Researcher: The target is a 2Fe-2S ferredoxin-type domain-containing protein from Blastocystis: MQRFVARSLSVLPVRSFSVSFKVKYTDSKGNVKNYDVTAPEESTLLDAIKSAAIPIQNRCGGNCTCGTCAVLMSPALSDQTLMTAKESGLLRRRGKGKGYHLACQSIVTSFMEDETIEINYCRKCAVS

The starting antibody Fv is: VH: EVQLVQSGPELKKPGASVKVSCKASGYNIAVDITNWVRQAPGQGLEWMGWIYPLEDEITYADDFKGRFVFSLDTSVSTAYLQISSLKAEDTAVYYCERDNKYGNWGQGTLVTVSS VL: DIQVTQSPSSLSASVGDRVTITCITSTDILSFVNWYQQKPGKVPKLLISGTSTLQPGVPSRFSGSGSGTDFTLTISSLQPEDVATYYCLQRGDLFDTFGQGTKVEIK

Predicted complex (target, then binder):
């Protein structure tokens, strides 16, 4: 790290930039539904998706303990999305491979602009 | 503020039916699972099952398949538990609970089944 | 069906004692455990969600841990207001199961 930032003023409200992305949702009957989602940067992806009334699974409510909030990202978006060892372990136990992230552990970033994020609803998907 | 407000206590005879209501405020009842939990007098908590309106899914625990029916009316933000052919062993407090990490519970509804 | 064995069924301890309650599930199907406190005549109160996440307003003497099939609620220094029955709840993808409860009393 060879940069430093001096900050001297902050009298204005902090502004959050909004990010618009798409969600391709496959329901329990196999029907595909498409949603447009707009959410502030720095919000969790889980909260953004739930605010759009998309029925994403989240049994633990976002505690990174169940792995049910898995989403599939494009390779480009996935490469820009951080993943912890705990998150990775849950995804592996759920049989999820490359491109999968937990929505509760993912932050809305500008890299999501115009991206499509995929969700498949499945209560009986691979459980080890 | 999130609240789950249940209907008042019920006194019923064996063979009757009862419908317990659970009205949600402060969140969209359709986007979360609503659980039902039973507690007989002096006994532990017992999970009965859940209803998930956005996917039209209902799950009953094995002991509650049959006489117990969950339903929900999103237009009035209210979940319902109906028990038919009431038996004395159905005497209990019945709770609704929002399936989330914050654990919102209704206050409970006492159903008493007695001759 | 997942069986959940909570132990002990009751315990009596002195103020200041460390109290440990265990919850063992019959299988590890990516389940987790919530812990609830219920005082007589009251509704259950969520203390710990997702195995280890302390709820807002819950004293820091409460903690949860575990993974797989073995889960623990710990009260590091028992207080008089902690007299209650404690329940673990295993939450799976389809089915949930409560433990039988642990009644905690002061000697």
């Amino acid at each position: 790290m060879q940069r430093f930032v001096a900050r001297s003023l902050s009298v204005l409200p902090v502004r959050s930039f909004s990010v618009s992305f798409k969600v391709k949702y496959t329901d329990s009957k196999g029907n595909v539904k498409n949603y447009d989602v707009t959410a502030p940067e720095e919000s969790t992806l889980l909260d953004a998706i739930k605010s759009a009334a998309i029925p994403i699974q989240n049994r633990c409510g976002g505690n990174c303990t169940c792995g049910t909030c898995a989403v599939l990202m494009s390779p480009a978006l996935s490469d820009q999305t951080l993943m912890t060892a705990k998150e990775s372990g849950l995804l592996r136990r759920r049989g999820k491979g490359k491109g999968y992230h937990l929505a509760c552990q993912s932050i809305v970033t500008s890299f999501m602009e115009d991206e499509t994020i995929e969700i498949n609803y499945c209560r009986k998907c691979a459980v080890s | 503020e999130v609240q789950l407000v249940q209907s008042g206590p019920e006194l019923k005879k064996p063979g009757a039916s009862v419908k317990v209501s659970c009205k949600a405020s402060g969140y969209n009842i359709a986007v979360d699972i609503t659980n039902w939990v039973r507690q007989a007098p002096g006994q532990g908590l017992e999970w009965m099952g859940w209803i998930y309106p956005l996917e039209d899914e209902i799950t009953y625990a094995d002991d509650f398949k049959g006489r117990f029916v969950f339903s929900l009316d999103t237009s009035v933000s209210t979940a319902y538990l109906q028990i038919s052919s009431l038996k004395a062993e159905d005497t209990a407090v019945y709770y609704c609970e929002r399936d989330n990490k914050y654990g919102n519970w209704g206050q409970g509804t006492l159903v008493t089944v007695s001759s | 069906d997942i069986q959940v064995t909570q132990s002990p069924s009751s315990l009596s301890a002195s103020v200041g004692d460390r109290v440990t309650i265990t919850c063992i599930t019959s299988t590890d199907i990516l389940s987790f455990v919530n812990w609830y406190q219920q005082k007589p005549g009251k509704v259950p109160k969520l203390l710990i969600s997702g195995t280890s996440t302390l709820q807002p307003g819950v004293p820091s003497r409460f903690s949860g841990s575990g993974s797989g099939t073995d889960f623990t609620l710990t009260i590091s220094s028992l207080q008089p207001e902690d007299v209650a029955t404690y329940y673990c709840l295993q939450r799976g993808d389809l089915f949930d199961t409560f433990g039988q409860g642990t009644k905690v009393e002061i000697k």

Where does it sit?

Modeller: Mostly on target loops: A53 to T68, and Y121 onward. The heavy chain covers P55 and Y121, and both chains bring acids to the basic K50, R59, R94 and R123. Antibody residues carry H: or L: and are numbered sequentially along each chain; unprefixed residues are the target's. Every structure and binding outcome here is computed, not measured.

Researcher: What happens to binding with L:D93Y?

Modeller: Predicted binding decreases sharply. This CDR-L3 aspartate forms a salt bridge with R94, which tyrosine cannot. That may contribute, but the candidate has no reliable pose to inspect.

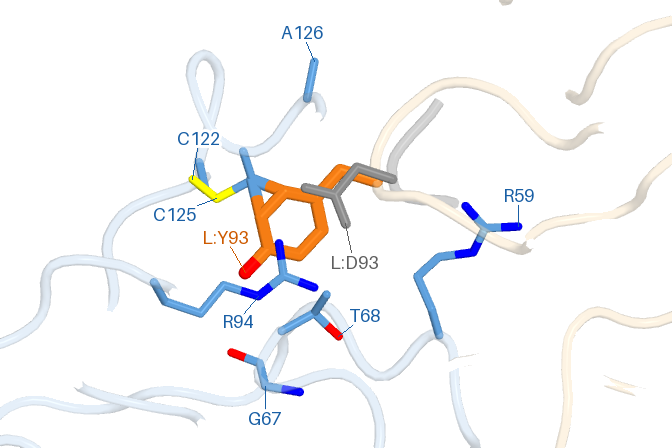
L:D93Y near R59, T68 and R94, with old side chains gray, new ones orange and target residues blue. In every panel, a dashed line is a polar contact in that particular model; the discussion ignores those that don't recur across predictions.

Researcher: Categorise L:I29E+L:D93W+L:F95L: affinity-enhancing, reducing or neutral?

Modeller: Affinity-enhancing, as predicted, so it becomes the running best. L:W93 trades the salt bridge for packing against Q57, T68, R94, C125 and A126. Position L:29 leaves V127 and grazes R94, while L:95 makes no lasting contact either way. Broader packing may compensate for the bridge, though no swap is isolated.

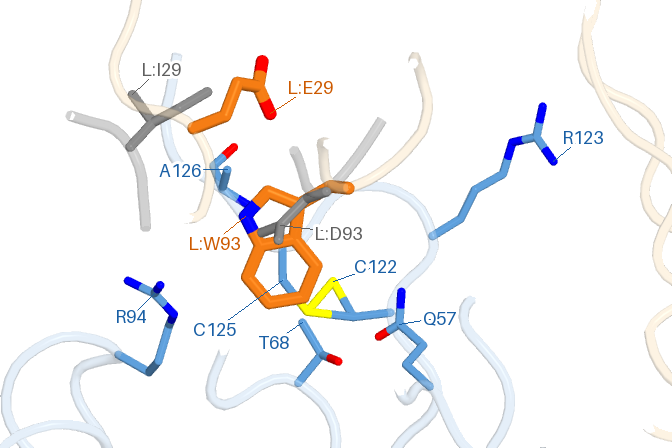
L:D93W and L:I29E with Q57, T68, R94 and A126.

Researcher: Is binding gained or reduced with L:L30F+L:G50D?

Modeller: Greatly reduced in the prediction, with no dependable pose. L:L30 in CDR-L1 nestles against R59, C66 and T68, and L:G50 in CDR-L2 skims N63 and T65. Either larger replacement could crowd the interface.

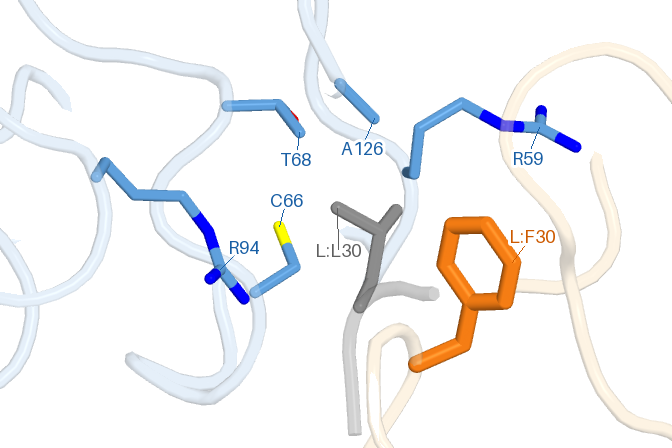
L:L30F overlaid on the earlier pose, beside R59, C66 and T68.

Researcher: What does H:I58P+L:G50Q do?

Modeller: Predicted binding drops steeply, and placement becomes uncertain. H:I58 only brushes R123, but proline could distort CDR-H2, while glutamine again adds bulk near N63.

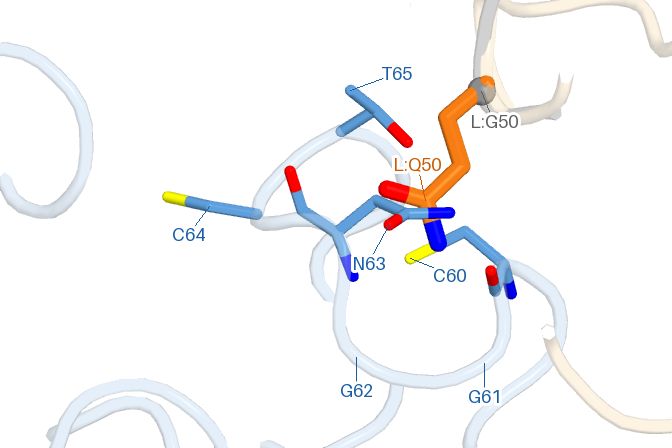
L:G50Q overlaid on the earlier pose, beside N63 and T65.

Researcher: How would you class H:E55L+L:R91I+L:W93D?

Modeller: Strongly affinity-reducing in the model, without a trustworthy pose. Leucine cannot keep H:E55's hydrogen bond to Y25, and aspartate lacks L:W93's broad surface. L:R91 rests against R59 despite their like charges, so removing it need not help. The causes cannot be separated.

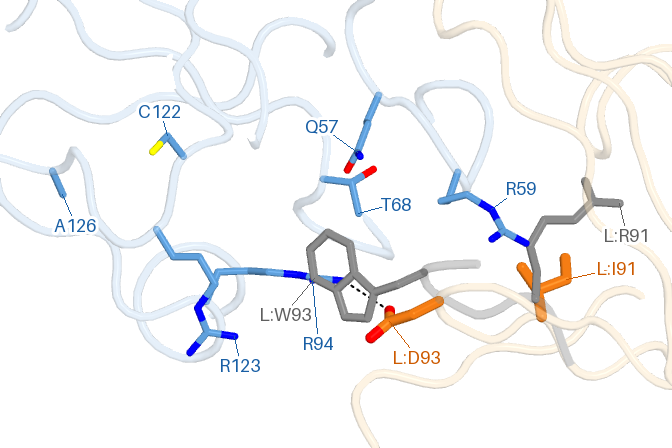
L:W93D and L:R91I with R59, R94 and R123.

Researcher: Gained or reduced with L:E29Q?

Modeller: Reduced, by prediction. Both side chains only graze R94; elsewhere, L:W93 loses Q57 and H:W50 picks up R123. Since the shapes are similar, I infer that negative charge helps near this basic patch.

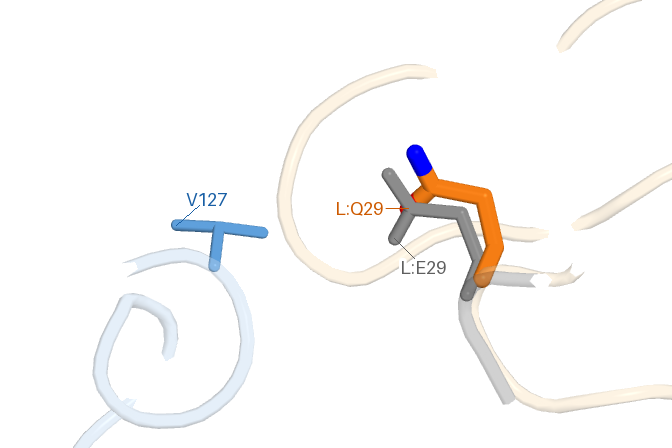
L:E29Q with V127.

Researcher: Suppose we introduce H:Y52F+L:G50K+L:R91S.

Modeller: Expected binding falls heavily, and no pose is convincing. H:Y52, lying against P55, loses only its hydroxyl. Lysine's bulk near N63, or the loss of L:R91's packing on R59, could matter more.

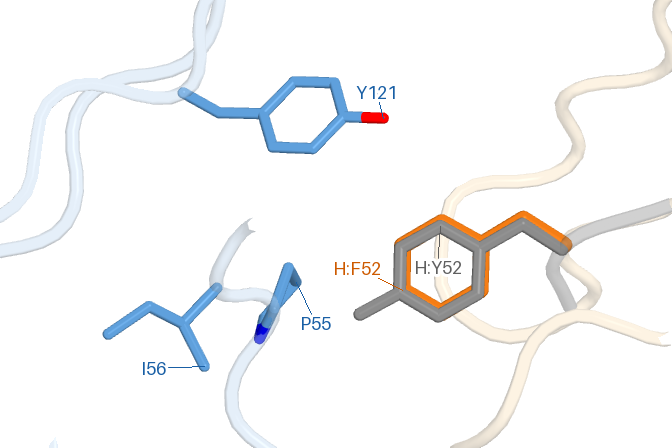
H:Y52F overlaid on the earlier pose, beside P55, I56 and Y121.

Researcher: Categorise H:Y52F+H:E57A+L:G92S.

Modeller: Affinity-reducing, in the prediction. H:F52 keeps P55 and adds Y121, and L:S92 retains glycine's backbone hydrogen bond to R59. Alanine gives up H:E57's salt bridge with R123, the likeliest cost, although it is not isolated.

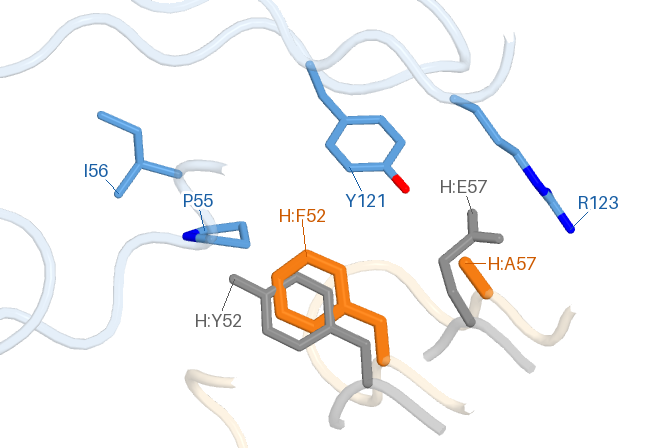
H:Y52F and H:E57A with P55, Y121 and R123.

Researcher: Does L:G50Y gain or lose binding?

Modeller: It is predicted to lose a great deal, leaving no reliable pose. This swap stands alone, and together with the aspartate, glutamine and lysine candidates it suggests little room beside N63 and T65.

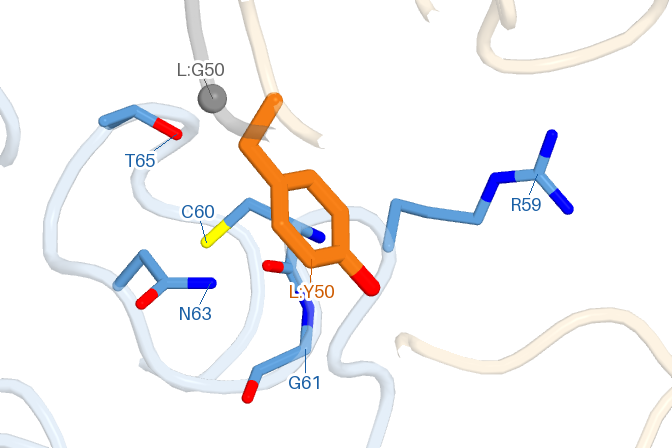
L:G50Y with G61, N63 and T65.

Researcher: What happens with L:L30S+L:G92A?

Modeller: Modelled binding decreases sharply, with the pose unresolved. Serine offers less surface than leucine for R59, C66 and T68, and alanine might disturb the backbone that hydrogen-bonds to R59. Serine at L:92 keeps that bond, though, so size alone is a doubtful explanation.

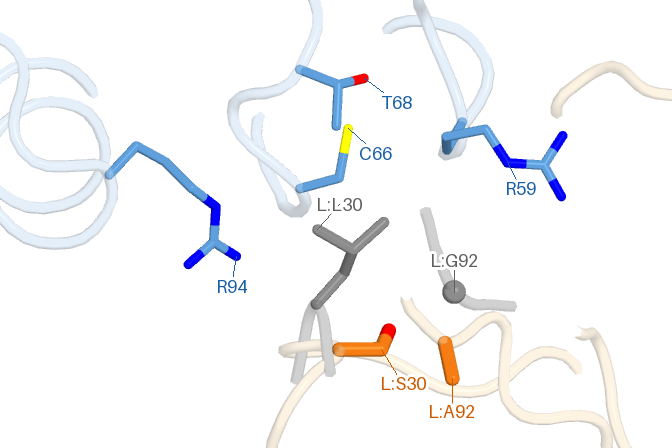
L:L30S and L:G92A overlaid on the earlier pose, beside R59, C66 and T68.

Researcher: Which category fits L:T53A?

Modeller: About affinity-neutral in the model, so threonine stays. It packs against N63, whereas alanine hardly reaches it, suggesting that this CDR-L2 contact contributes little.

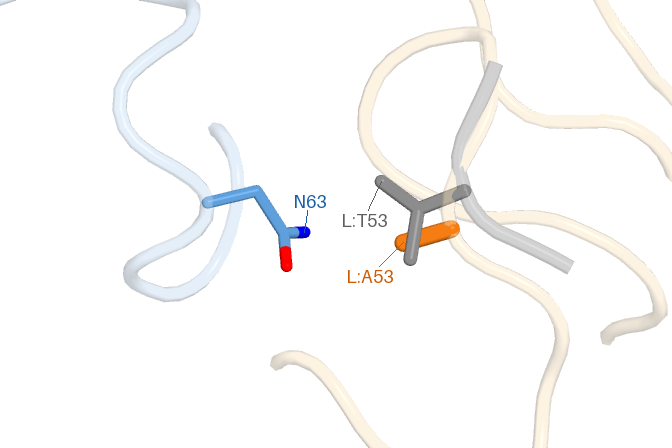
L:T53A with N63.

Researcher: Is binding gained or reduced with L:G92F?

Modeller: Much reduced, computationally, and no pose is credible. Glycine's backbone bonds to R59 here, so a large ring probably crowds the site or reshapes CDR-L3.

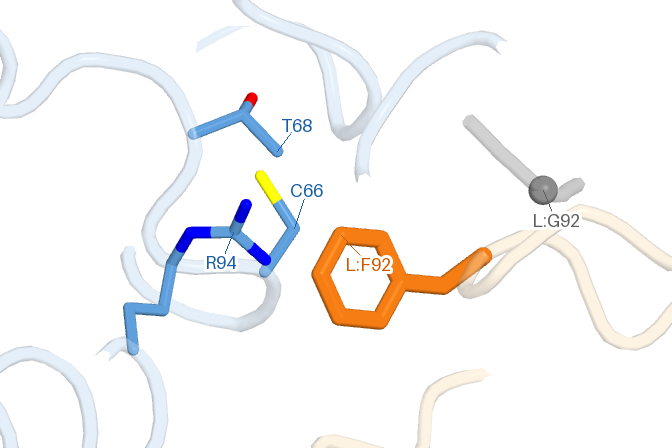
L:G92F with C66, T68 and R94.

Researcher: What does L:T53N do to binding?

Modeller: Predicted binding increases, making this the running best. Asparagine only brushes N63 and T65, where threonine packs against N63. Elsewhere H:W50 gains R123, and L:W93 exchanges Q57 and C125 for K124. The local contacts do not explain the gain.

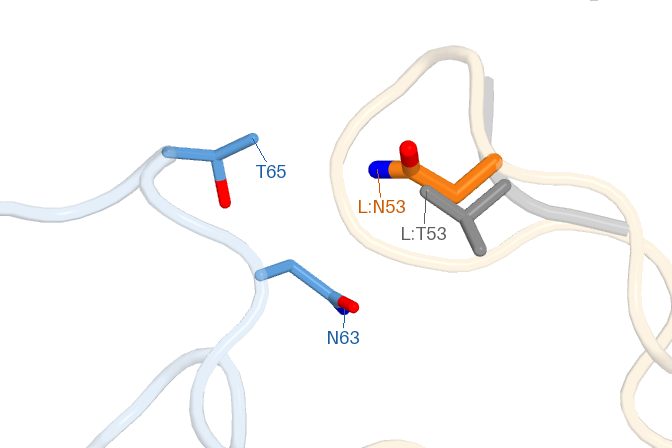
L:T53N with N63 and T65.

Researcher: Categorise L:G50Y+L:G92I.

Modeller: Strongly affinity-reducing, as modelled, with no settled pose. Both glycines, one near N63 and one bonded to R59, become bulky. The result fits crowding, and L:G50Y already carries a large penalty alone.

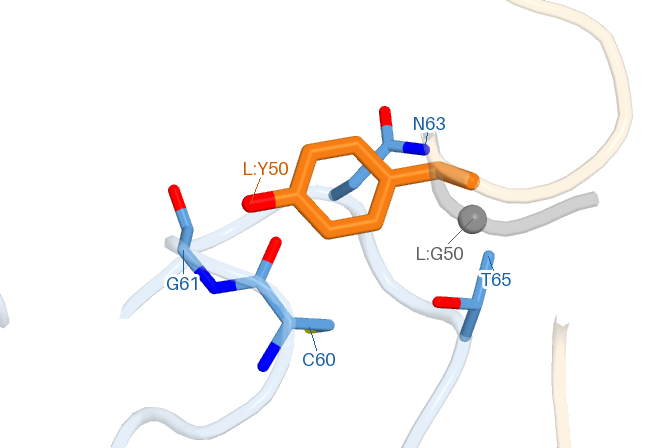
L:G50Y with G61, N63 and T65.

Researcher: Gained or reduced with H:E55L+L:W93D+L:L94D?

Modeller: Reduced, in the prediction, despite new salt bridges from L:D93 to R94 and L:D94 to R123. Those replace packing by tryptophan and leucine. Meanwhile H:L55 loses the hydrogen bond to Y25, and H:Y52 comes off P55 and Y121. These losses may outweigh the added charge pairs.

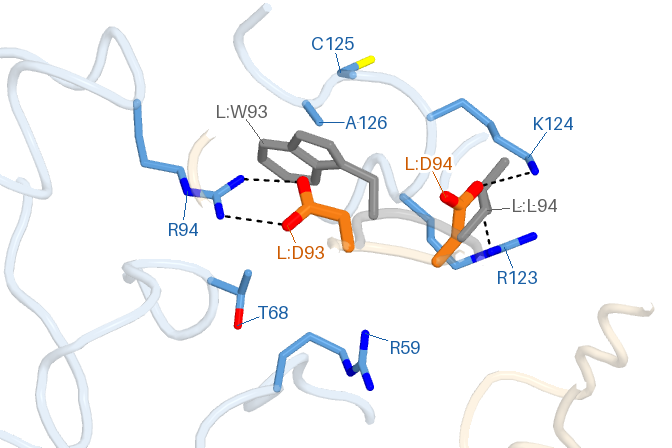
L:W93D and L:L94D with R94, R123 and K124.

Researcher: What happens with L:T51D+L:W93D?

Modeller: Predicted binding increases, and this becomes the running best. L:D93 gives up tryptophan's packing, restores the R94 salt bridge and makes a backbone hydrogen bond to R123. H:I33 also reaches R59, and H:E55 bonds to S28. Position L:51 has no lasting contact before or after, but its added charge might suit this basic site, so credit cannot be assigned.

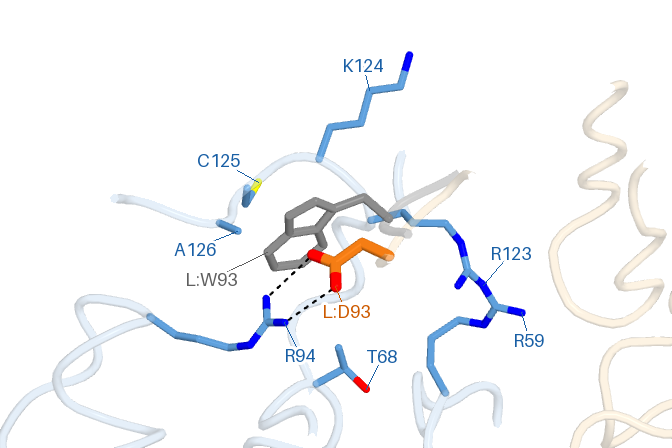
L:W93D with T68, R94 and R123.

Researcher: How would you class H:N28L+H:L54F+L:N53D?

Modeller: Strongly affinity-reducing by prediction, though a pose remains. H:F54 keeps P55 but trades A53 for Y25, position H:28 loses its faint touch on A53, and L:D53 packs against N63. H:V31 also leaves A53, H:Y52 leaves P55 and H:I33 leaves R59. The larger ring may displace the heavy-chain loops, but that is an inference.

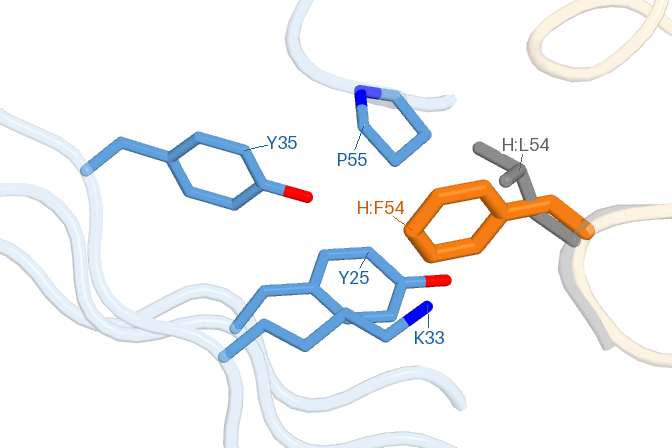
H:L54F near Y25 and P55, with the old binder overlaid on the new pose.

Researcher: Which design comes out best overall?

Modeller: The one carrying L:I29E+L:T51D+L:T53N+L:F95L, with L:93 back at its original aspartate. It is predicted to bind far better than the start, with a confidently modelled interface: VH: EVQLVQSGPELKKPGASVKVSCKASGYNIAVDITNWVRQAPGQGLEWMGWIYPLEDEITYADDFKGRFVFSLDTSVSTAYLQISSLKAEDTAVYYCERDNKYGNWGQGTLVTVSS VL: DIQVTQSPSSLSASVGDRVTITCITSTDELSFVNWYQQKPGKVPKLLISGDSNLQPGVPSRFSGSGSGTDFTLTISSLQPEDVATYYCLQRGDLLDTFGQGTKVEIK

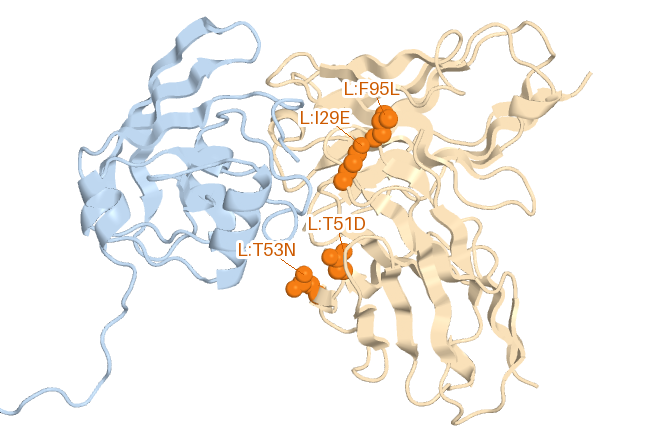
The final complex, with the target pale blue, the binder pale orange and side chains differing from the start as orange spheres.

Researcher: What does this target want from a binder?

Modeller: The predictions favor acids facing its basic residues: H:D32 at K50, H:E57 at R123, H:D99 and L:D96 at R59, and L:D93 at R94, although tryptophan can serve at L:93 in some combinations. Around these they retain packing by H:Y52 and H:L54 at P55, H:W50 at R123, L:L30 at R93 and R94, and L:F32 at R59 and C66, plus H:E55's hydrogen bonds to Y25 and S28. Several of these positions are never varied, so their support is structural only.

At the edges, single swaps favor glutamate over glutamine at L:29 and asparagine over threonine at L:53. The predictions favor keeping glycine at L:50 and L:92, avoiding bulk at either, and preserving existing packing and hydrogen bonds when adding charge.